Mutating an antibody Fv against a TusA family sulfurtransferase

The target was a sulfurtransferase TusA family protein from Neokomagataea: MKENEIHTIDIRDKKCPMTTVYIRTKFDSIDAGDKLEIILKGHETRKNVQEMLRFIPCIVVKDFDVYMDDNSFSGLIEKE

The starting Fv, numbered sequentially along each chain, was: VH: QVQLVQSGAEVKKPGASVKVSCETSGYTSTNEYISWVRQAPGHGLEWMGWIDLNSGKTNYAQKLQGRVTMTTDTSTSTAYMELRSLRSDDTAVYYCARMDPIIAALAYWGQGTLVTVSS VL: DIQMTQSPSSVSASVGDRVTITCRASQGDSDDLAWFQHKPGKAPKLLIYAIDDLHSGVPSRFSGSGSGTDFTLTISSLQPEDFATYYCQQSDDGIQTFGQGTRLEIK

Predicted structure:
């Protein structure tokens, strides 16, 4: 029996436009029903990723909030 | 509503230590960071460090390494800042401040604690 | 460590004036940049976060701008309650650095 998996992608060291490319590539690789934790750095990157997520088949399980006190954020999505 | 309530004013002599408390209420998240910021008379705001209220992990300003200790009491949701080997230039109002985890900014501040160091 | 330098150190202005305060980071490209208002006897108050985002309850006459190492706070039409000291603050790699402050006084 398959369990839904939680995957993690850490893009704190990536810059636009590659940030959204890495996330989309990882998202395409996971199964429907799986969750993806996204760890990113910067307010601009957070806003850009939030905008991109509006256009892919996912449910936002947890909106981005502070991951560490170094301008990093973590969010969780589920693939539909 | 988030509230931060600090302990009362203190008068100390050079060489002593002071420990200021900051009790938080009204919000609990997976990441609760309390920053300590002080302002000496005639000077600007100076960051002293922060503590993660849940894990106890700290990060101190380089100037204060070795003289400052920040701790927590999770049962009372209280952060503490202790400054040792006090000097007259440590006279300041000491603030605790809490980061809003959504906007990643110091949105909530305690009322301030005046610490006076005099001979 | 990053140093934050504000300019000017003080400004004398009248109600209704437009005021611009600048802040320069010595290095880095963090967009975790905030502006605070501080009045004697009160705790600092957050005005702007993430360079240009207005904090809840802050009047729209306040705005922020900038990128890289250069940042600006603008008050489009001064009100009597705006006379205070203003600080920029950048967070980078777990270090929070305040500018030295800009005192805004009544002309």
């Amino acid at each position: 029996m398959k369990e839904n998996e939680i995957h993690t992608i850490d893009i704190r060291d990536k810059k636009c436009p590659m940030t959204t490319v890495y996330i989309r590539t990882k998202f395409d690789s996971i199964d429907a029903g799986d969750k993806l934790e996204i760890i990113l750095k910067g307010h601009e990157t957070r806003k850009n990723v939030q905008e991109m997520l509006r256009f892919i088949p996912c449910i936002v399980v947890k909106d981005f909030d502070v991951y560490m006190d170094d301008n990093s954020f973590s969010g969780l999505i589920e693939k539909e | 509503q988030v509230q931060l309530v600090q302990s009362g004013a203190e008068v100390k002599k050079p060489g002593a230590s002071v420990k200021v408390s900051c009790e938080t209420s009204g919000y609990t998240s997976t990441n609760e960071y309390i920053s300590w910021v002080r302002q000496a008379p005639g000077h600007g705001l100076e960051w002293m460090g922060w503590i993660d209220l849940n894990s106890g992990k700290t990060n101190y300003a380089q100037k204060l390494q070795g003289r400052v200790t920040m701790t927590t009491d999770t049962s009372t949701s209280t952060a503490y800042m202790e400054l040792r080997s006090l000097r007259s230039d440590d006279t300041a109002v000491y603030y605790c401040a809490r980061m809003d985890p959504i906007i990643a900014a110091l949105a909530y501040w305690g009322q301030g604690t005046l610490v006076t160091v005099s001979s | 460590d990053i140093q934050m330098t504000q300019s000017p150190s003080s400004v004398s202005a009248s109600v209704g004036d437009r005021v611009t305060i600048t802040c320069r980071a010595s290095q880095g490209d963090s967009d975790d940049l905030a502006w605070f208002q501080h009045k004697p006897g009160k705790a600092p108050k957050l005005l702007i976060y993430a360079i240009d985002d207005l904090h809840s309850g802050v009047p729209s006459r306040f705005s922020g701008s900038g990128s890289g190492t250069d940042f600006t706070l603008t008050i489009s039409s001064l009100q009597p309650e705006d006379f205070a000291t203003y600080y920029c603050q950048q967070s980078d790699d777990g270090i929070q650095t305040f500018g030295q402050g800009t005192r805004l006084e009544i002309k």

Every structure and outcome here reflects a computer model's prediction of the interface, and none was measured in a laboratory.

The first design combined heavy p.Asn31Tyr / light p.Ala50Gly. Heavy Asn31, in CDR-H1, had formed a hydrogen bond to the backbone of target Val66, and light Ala50, in CDR-L2, had rested against target His43. The predicted effect was positive, and this design became the parent sequence, the base for further mutations. The new tyrosine only grazed target Val66 and Tyr67, the glycine kept just a faint contact with target His43, and light Asp53 now packed against target Lys47. A small settling of the interface may have helped, but these contacts did not clearly explain the gain, and neither mutation could be credited alone.

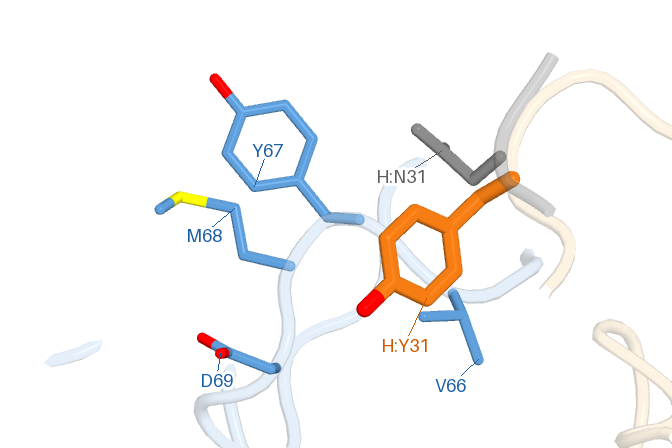
Heavy p.Asn31Tyr is shown with target Val66, Tyr67, Met68 and Asp69, with the old side chain in gray, the new one in orange and the target residues in blue. In every panel, a dashed line is a polar contact in that particular model; only those that persist from model to model count as bonds in the text.

Next came heavy p.Ile102Asp in CDR-H3, where the isoleucine's backbone had been hydrogen bonded to target Arg46. The predicted effect was strongly negative, and the parent sequence was kept. The variant could not be placed on the target with confidence, so it had no contacts to inspect. An aspartate might seem a natural partner for an arginine, but the existing bond came from the main chain and said little about the side chain's surroundings. Target Asp65 also lay nearby and may have repelled the new carboxylate.

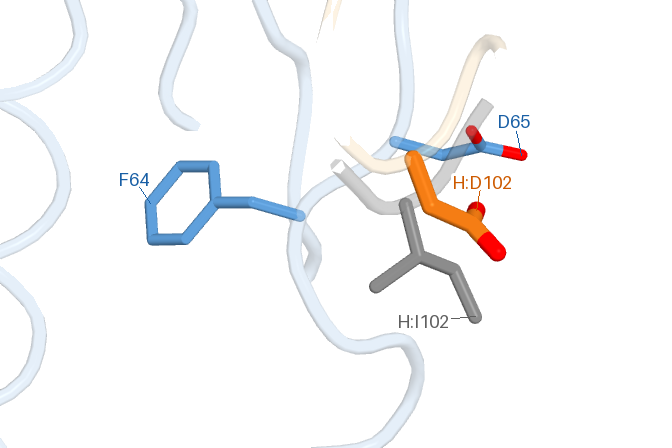
Heavy p.Ile102Asp is shown beside target Phe64 and Asp65.

Light p.Asp32Ile changed a CDR-L1 aspartate that had hydrogen bonded to target His43 and lain against both that histidine and target Asn71. Its predicted effect was also strongly negative, and it was dropped. No reliable arrangement of the complex emerged. An isoleucine side chain cannot form hydrogen bonds, so the mutation probably took a partner from the histidine while pushing a branched hydrocarbon into a polar site.

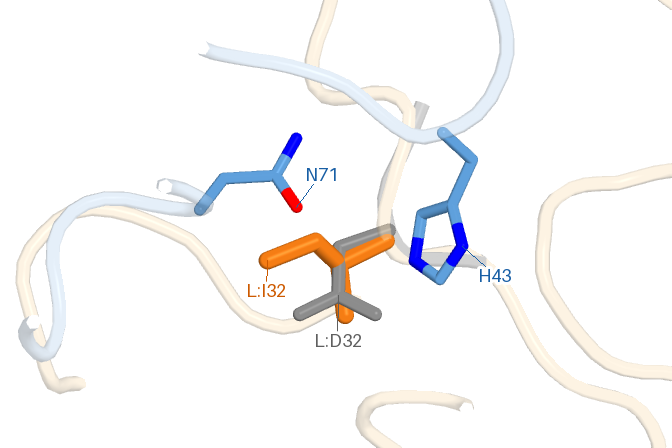
Light p.Asp32Ile is overlaid on the parent's pose, with target His43 and Asn71.

Light p.Asp32Asn replaced the same aspartate, the neighbor of target His43 and Asn71, with its amide counterpart. Here the predicted effect was positive, and the mutation entered the parent sequence. The asparagine retained the hydrogen bond and packing with target His43, though not the packing with target Asn71. Elsewhere, light Asp93 gained a backbone-to-backbone hydrogen bond with target Asp69, while heavy Ile102 lost its bond to target Arg46 and light Asp53 stopped packing against target Lys47. The site therefore seemed to need hydrogen bonding without needing a charge. Removing a carboxylate from an acidic loop that faced an acidic stretch of the target may also have eased repulsion.

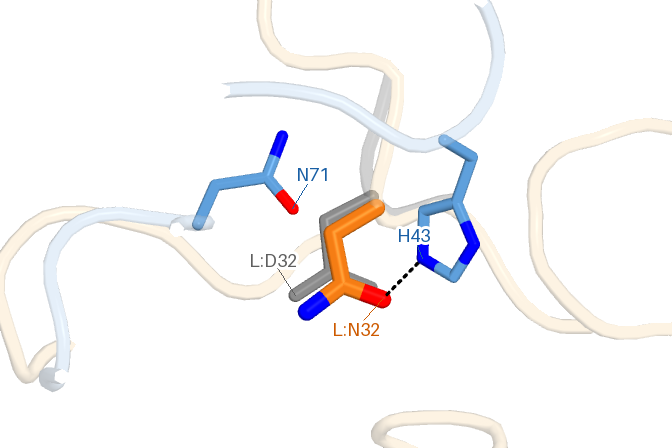
Light p.Asp32Asn appears with target His43 and Asn71.

The following design, light p.Tyr49Thr, altered a framework tyrosine that had only brushed target His43. The predicted effect was essentially neutral, so the parent sequence stayed as it was. The threonine made no consistent contact with the target, and the backbone bond from heavy Ile102 to target Arg46 reappeared. The aromatic ring's light touch on the histidine apparently contributed little.

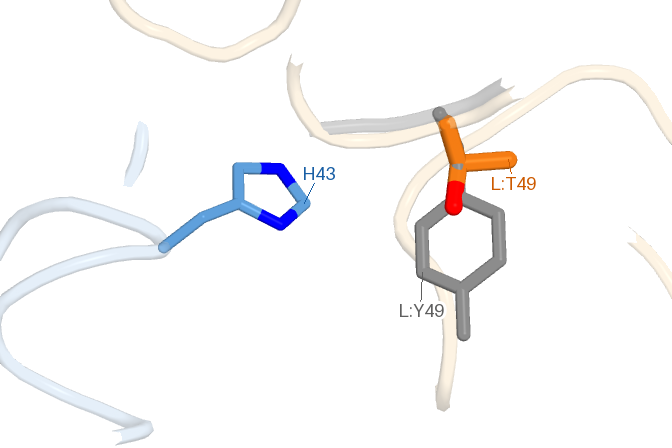
Light p.Tyr49Thr is drawn with target His43.

Heavy p.Ala104Lys put a long, positively charged side chain into CDR-H3, where alanine had packed against target Phe73. A large negative effect was predicted, and the alanine was retained. The modelled complex was too uncertain to assign contacts. Lysine may have been too long for the space, and its charge would have been costly to shield from water, particularly near target Arg46.

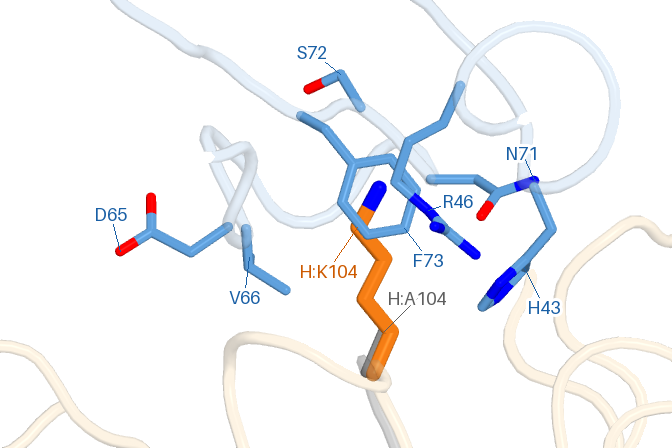
Heavy p.Ala104Lys is placed on the parent's pose among target His43, Arg46, Asp65, Val66, Asn71, Ser72 and Phe73.

In CDR-L3, light p.Gly94Arg replaced a glycine whose backbone had hydrogen bonded to the backbone of target Asp69. The predicted effect was negative, and the mutation was not carried forward. The arginine packed against target Asp69 and formed a salt bridge with it, and heavy Tyr31 also reached that residue. However, the backbone bonds from light positions 93 and 94 disappeared. The salt bridge seemed a poor trade for this main-chain pairing, which may have relied on the small size or flexibility of glycine.

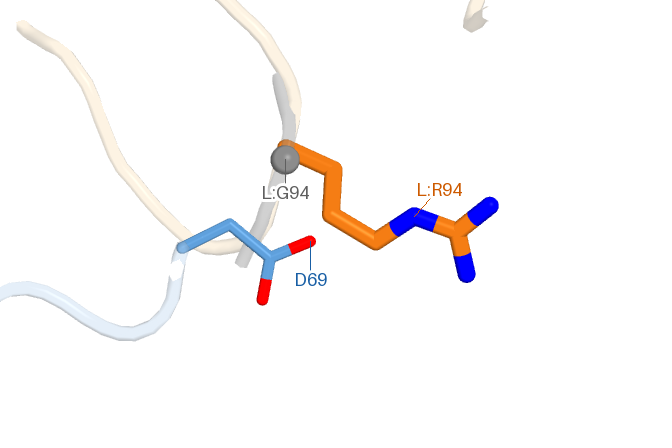
Light p.Gly94Arg is shown next to target Asp69.

Light p.Asp29Thr / p.Asp53Lys then changed two acidic residues together. Light Asp29, in CDR-L1, had made no persistent contact with the target, whereas light Asp53, in CDR-L2, had formed a salt bridge with target Lys47. The pair had a strongly negative predicted effect and was set aside. The antibody was left without a well-defined position on the target. Turning the attraction to target Lys47 into a repulsion was a plausible cause, although the threonine could also have disturbed CDR-L1, and the two were not tested separately.

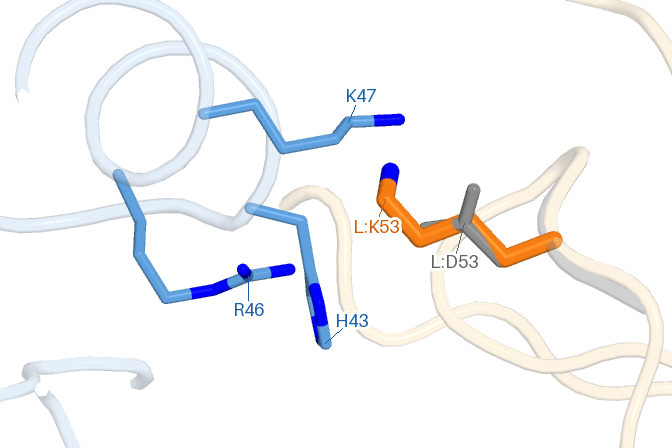
Light p.Asp53Lys is overlaid on the parent's pose, with target His43, Arg46 and Lys47.

Heavy p.Ala104Asn returned to the CDR-H3 alanine that had sat against target Phe73. The effect was predicted to be positive, and the asparagine joined the parent sequence. It kept the contact with target Phe73, added packing against target Val66 and hydrogen bonded to target Asn71. Heavy Tyr31 also came to rest against target Asp69. This site offered both nonpolar surface and a polar partner, and a compact, uncharged amide was probably able to use both without the length or charge of lysine.

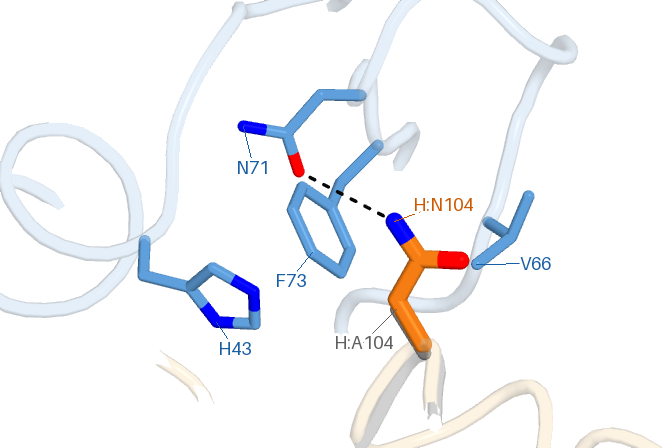
Heavy p.Ala104Asn appears with target His43, Val66, Asn71 and Phe73.

Another design paired heavy p.Pro101Phe / light p.Asp31Glu. Heavy Pro101, in CDR-H3, had shared a main-chain hydrogen bond with target Val66. Light Asp31, in CDR-L1, had packed against target Gly42 and His43 and hydrogen bonded to target Asn71 and to the backbone of target His43 and Glu44. The predicted effect was sharply negative, leaving the parent sequence unchanged. No trustworthy binding geometry was found. The aspartate had sat at the start of a target helix, where exposed backbone NH groups suit a carboxylate, and the longer glutamate may have overshot them. Losing the proline could equally have reshaped CDR-H3, so the loss could not be assigned to either mutation.

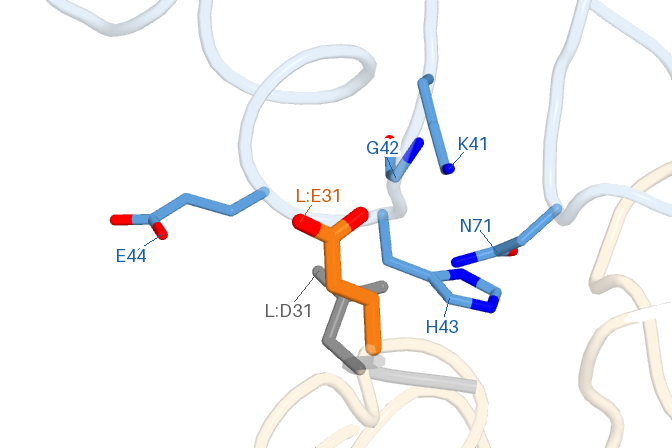
Light p.Asp31Glu is set onto the parent's pose beside target Lys41, Gly42, His43, Glu44 and Asn71.

Light p.Tyr49Val revisited the framework tyrosine at the edge of target His43. The prediction showed a large negative effect, and the tyrosine stayed. The valine still touched the histidine lightly, but the antibody shifted its position on the target. Threonine has almost the same shape and had been tolerated, so the loss of the ring alone was an unlikely cause. The local contacts did not explain the difference.

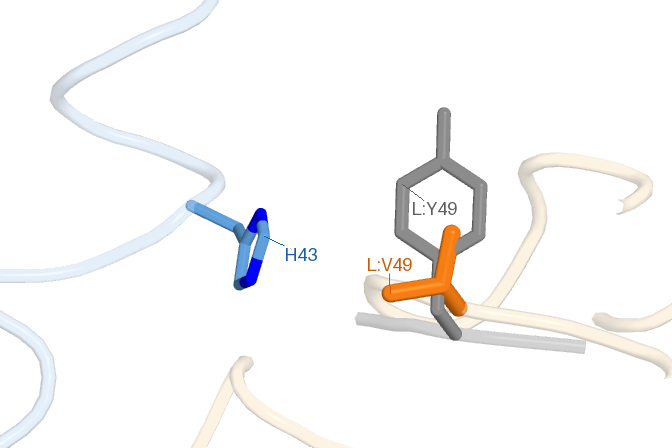
Light p.Tyr49Val is drawn with target His43.

Light p.Asn32Ala shortened the CDR-L1 asparagine, which in the current parent sequence hydrogen bonded to target His43 and packed against both target His43 and Asn71. The predicted effect was strongly negative, and the asparagine was kept. The complex could no longer be modelled with confidence. Alanine was unlikely to cause crowding, so this result, taken with the isoleucine design, suggested that the polar contact itself mattered.

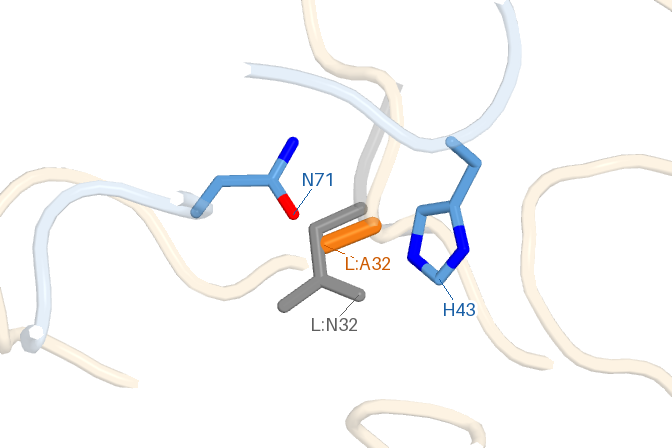
Light p.Asn32Ala is overlaid on the parent's pose, with target His43 and Asn71.

Light p.Asn32Gln / p.Asp93Tyr lengthened that same partner of target His43 and Asn71 and also replaced the CDR-L3 aspartate whose backbone had paired with target Asp69. Together the mutations had a strongly negative predicted effect, and neither was adopted. The placement of the antibody was again uncertain. Glutamine carries its amide one carbon farther out, which may have spoiled the hydrogen bond geometry, but the bulky tyrosine could just as well have disrupted CDR-L3.

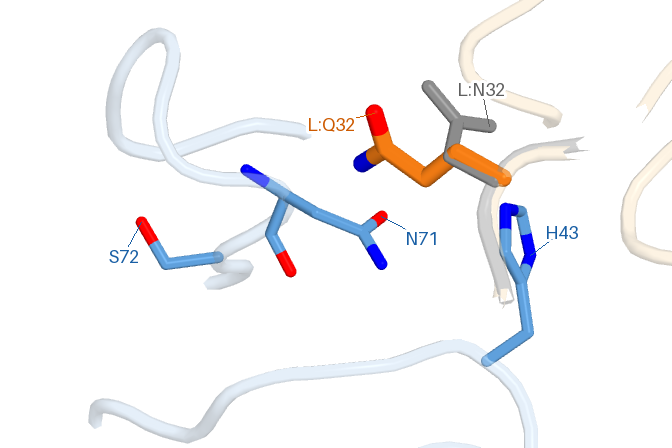
Light p.Asn32Gln is placed on the parent's pose near target His43, Asn71 and Ser72.

Light p.Gly94Asp added a short acidic side chain to the CDR-L3 glycine that bonded, main chain to main chain, with target Asp69. Its effect was predicted to be heavily negative, so the glycine remained. No dependable model of the interface resulted. As with arginine, a side chain may have hindered the backbone pairing, and repulsion from target Asp69 could explain why aspartate fared worse still.

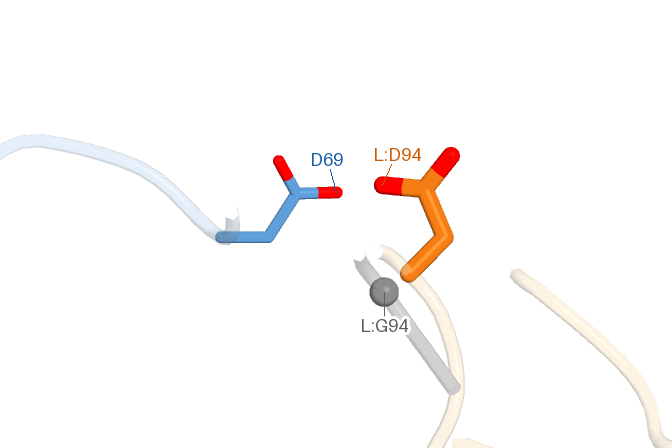
Light p.Gly94Asp is set onto the parent's pose beside target Asp69.

Heavy p.Ile102Thr changed the CDR-H3 isoleucine, which by then only skimmed target Phe64, Asp65 and Phe73. The predicted effect was negligible, and the parent sequence was retained. The threonine made similarly faint contacts with those residues and with target Arg46. Because a smaller, polar residue was tolerated, the earlier result with aspartate more likely reflected its charge than the loss of hydrophobic bulk.

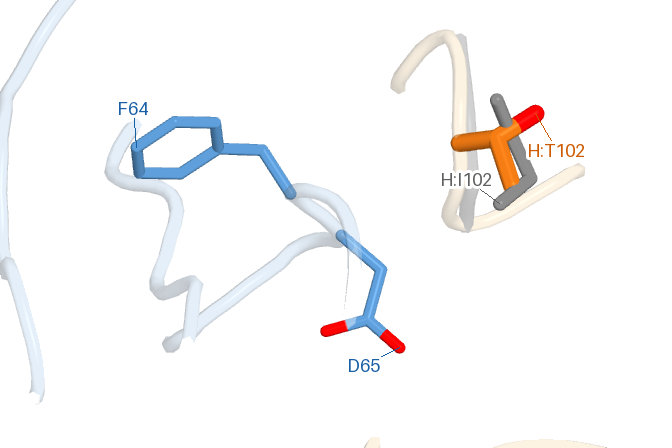
Heavy p.Ile102Thr is shown beside target Phe64 and Asp65.

The best design overall carried heavy p.Asn31Tyr / p.Ala104Asn and light p.Asp32Asn / p.Ala50Gly. It was predicted to be far better than the starting Fv, and its interface was modelled with confidence.

Its sequence was: VH: QVQLVQSGAEVKKPGASVKVSCETSGYTSTYEYISWVRQAPGHGLEWMGWIDLNSGKTNYAQKLQGRVTMTTDTSTSTAYMELRSLRSDDTAVYYCARMDPIINALAYWGQGTLVTVSS VL: DIQMTQSPSSVSASVGDRVTITCRASQGDSDNLAWFQHKPGKAPKLLIYGIDDLHSGVPSRFSGSGSGTDFTLTISSLQPEDFATYYCQQSDDGIQTFGQGTRLEIK

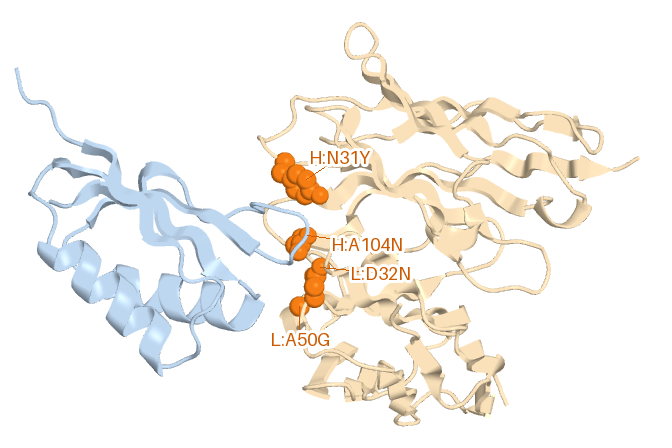
The whole final complex is shown with the target in pale blue, the binder in pale orange and the side chains that differ from the start as orange spheres.

Taken together, the predictions favored a binder that met the target helix beginning at His43, and the target loop from Val66 to Asn71, with short polar side chains and backbone hydrogen bonds. At the helix, light Asp31 bonded to the exposed backbone, and light position 32 did best with asparagine, a short, neutral hydrogen bonding partner for target His43. Light Asp52 and Asp53 supplied negative charge for salt bridges with target Lys47. Along the loop, heavy Pro101 paired its backbone with target Val66, and light Asp93 and Gly94 did the same with target Asp69, with glycine preferred over both replacements tried. Heavy position 104 favored a compact amide that reached target Val66, Asn71 and Phe73. Larger side chains provided the surrounding packing: heavy Met99 on target Val66, heavy Trp50 on target Asp69, and heavy Tyr31 across target Val66, Met68 and Asp69, although that tyrosine was only introduced together with light Gly50.

The predictions disfavored aspartate at heavy position 102, lysine at heavy position 104, nonpolar residues at light position 32, charged side chains at light position 94 and valine at light position 49. Designs that lengthened light Asp31 or Asn32, replaced heavy Pro101 or reversed the charge of light Asp53 also fared poorly, though each carried a second mutation. The safest predicted course was to preserve the backbone pairing and add polar contacts with small, uncharged side chains.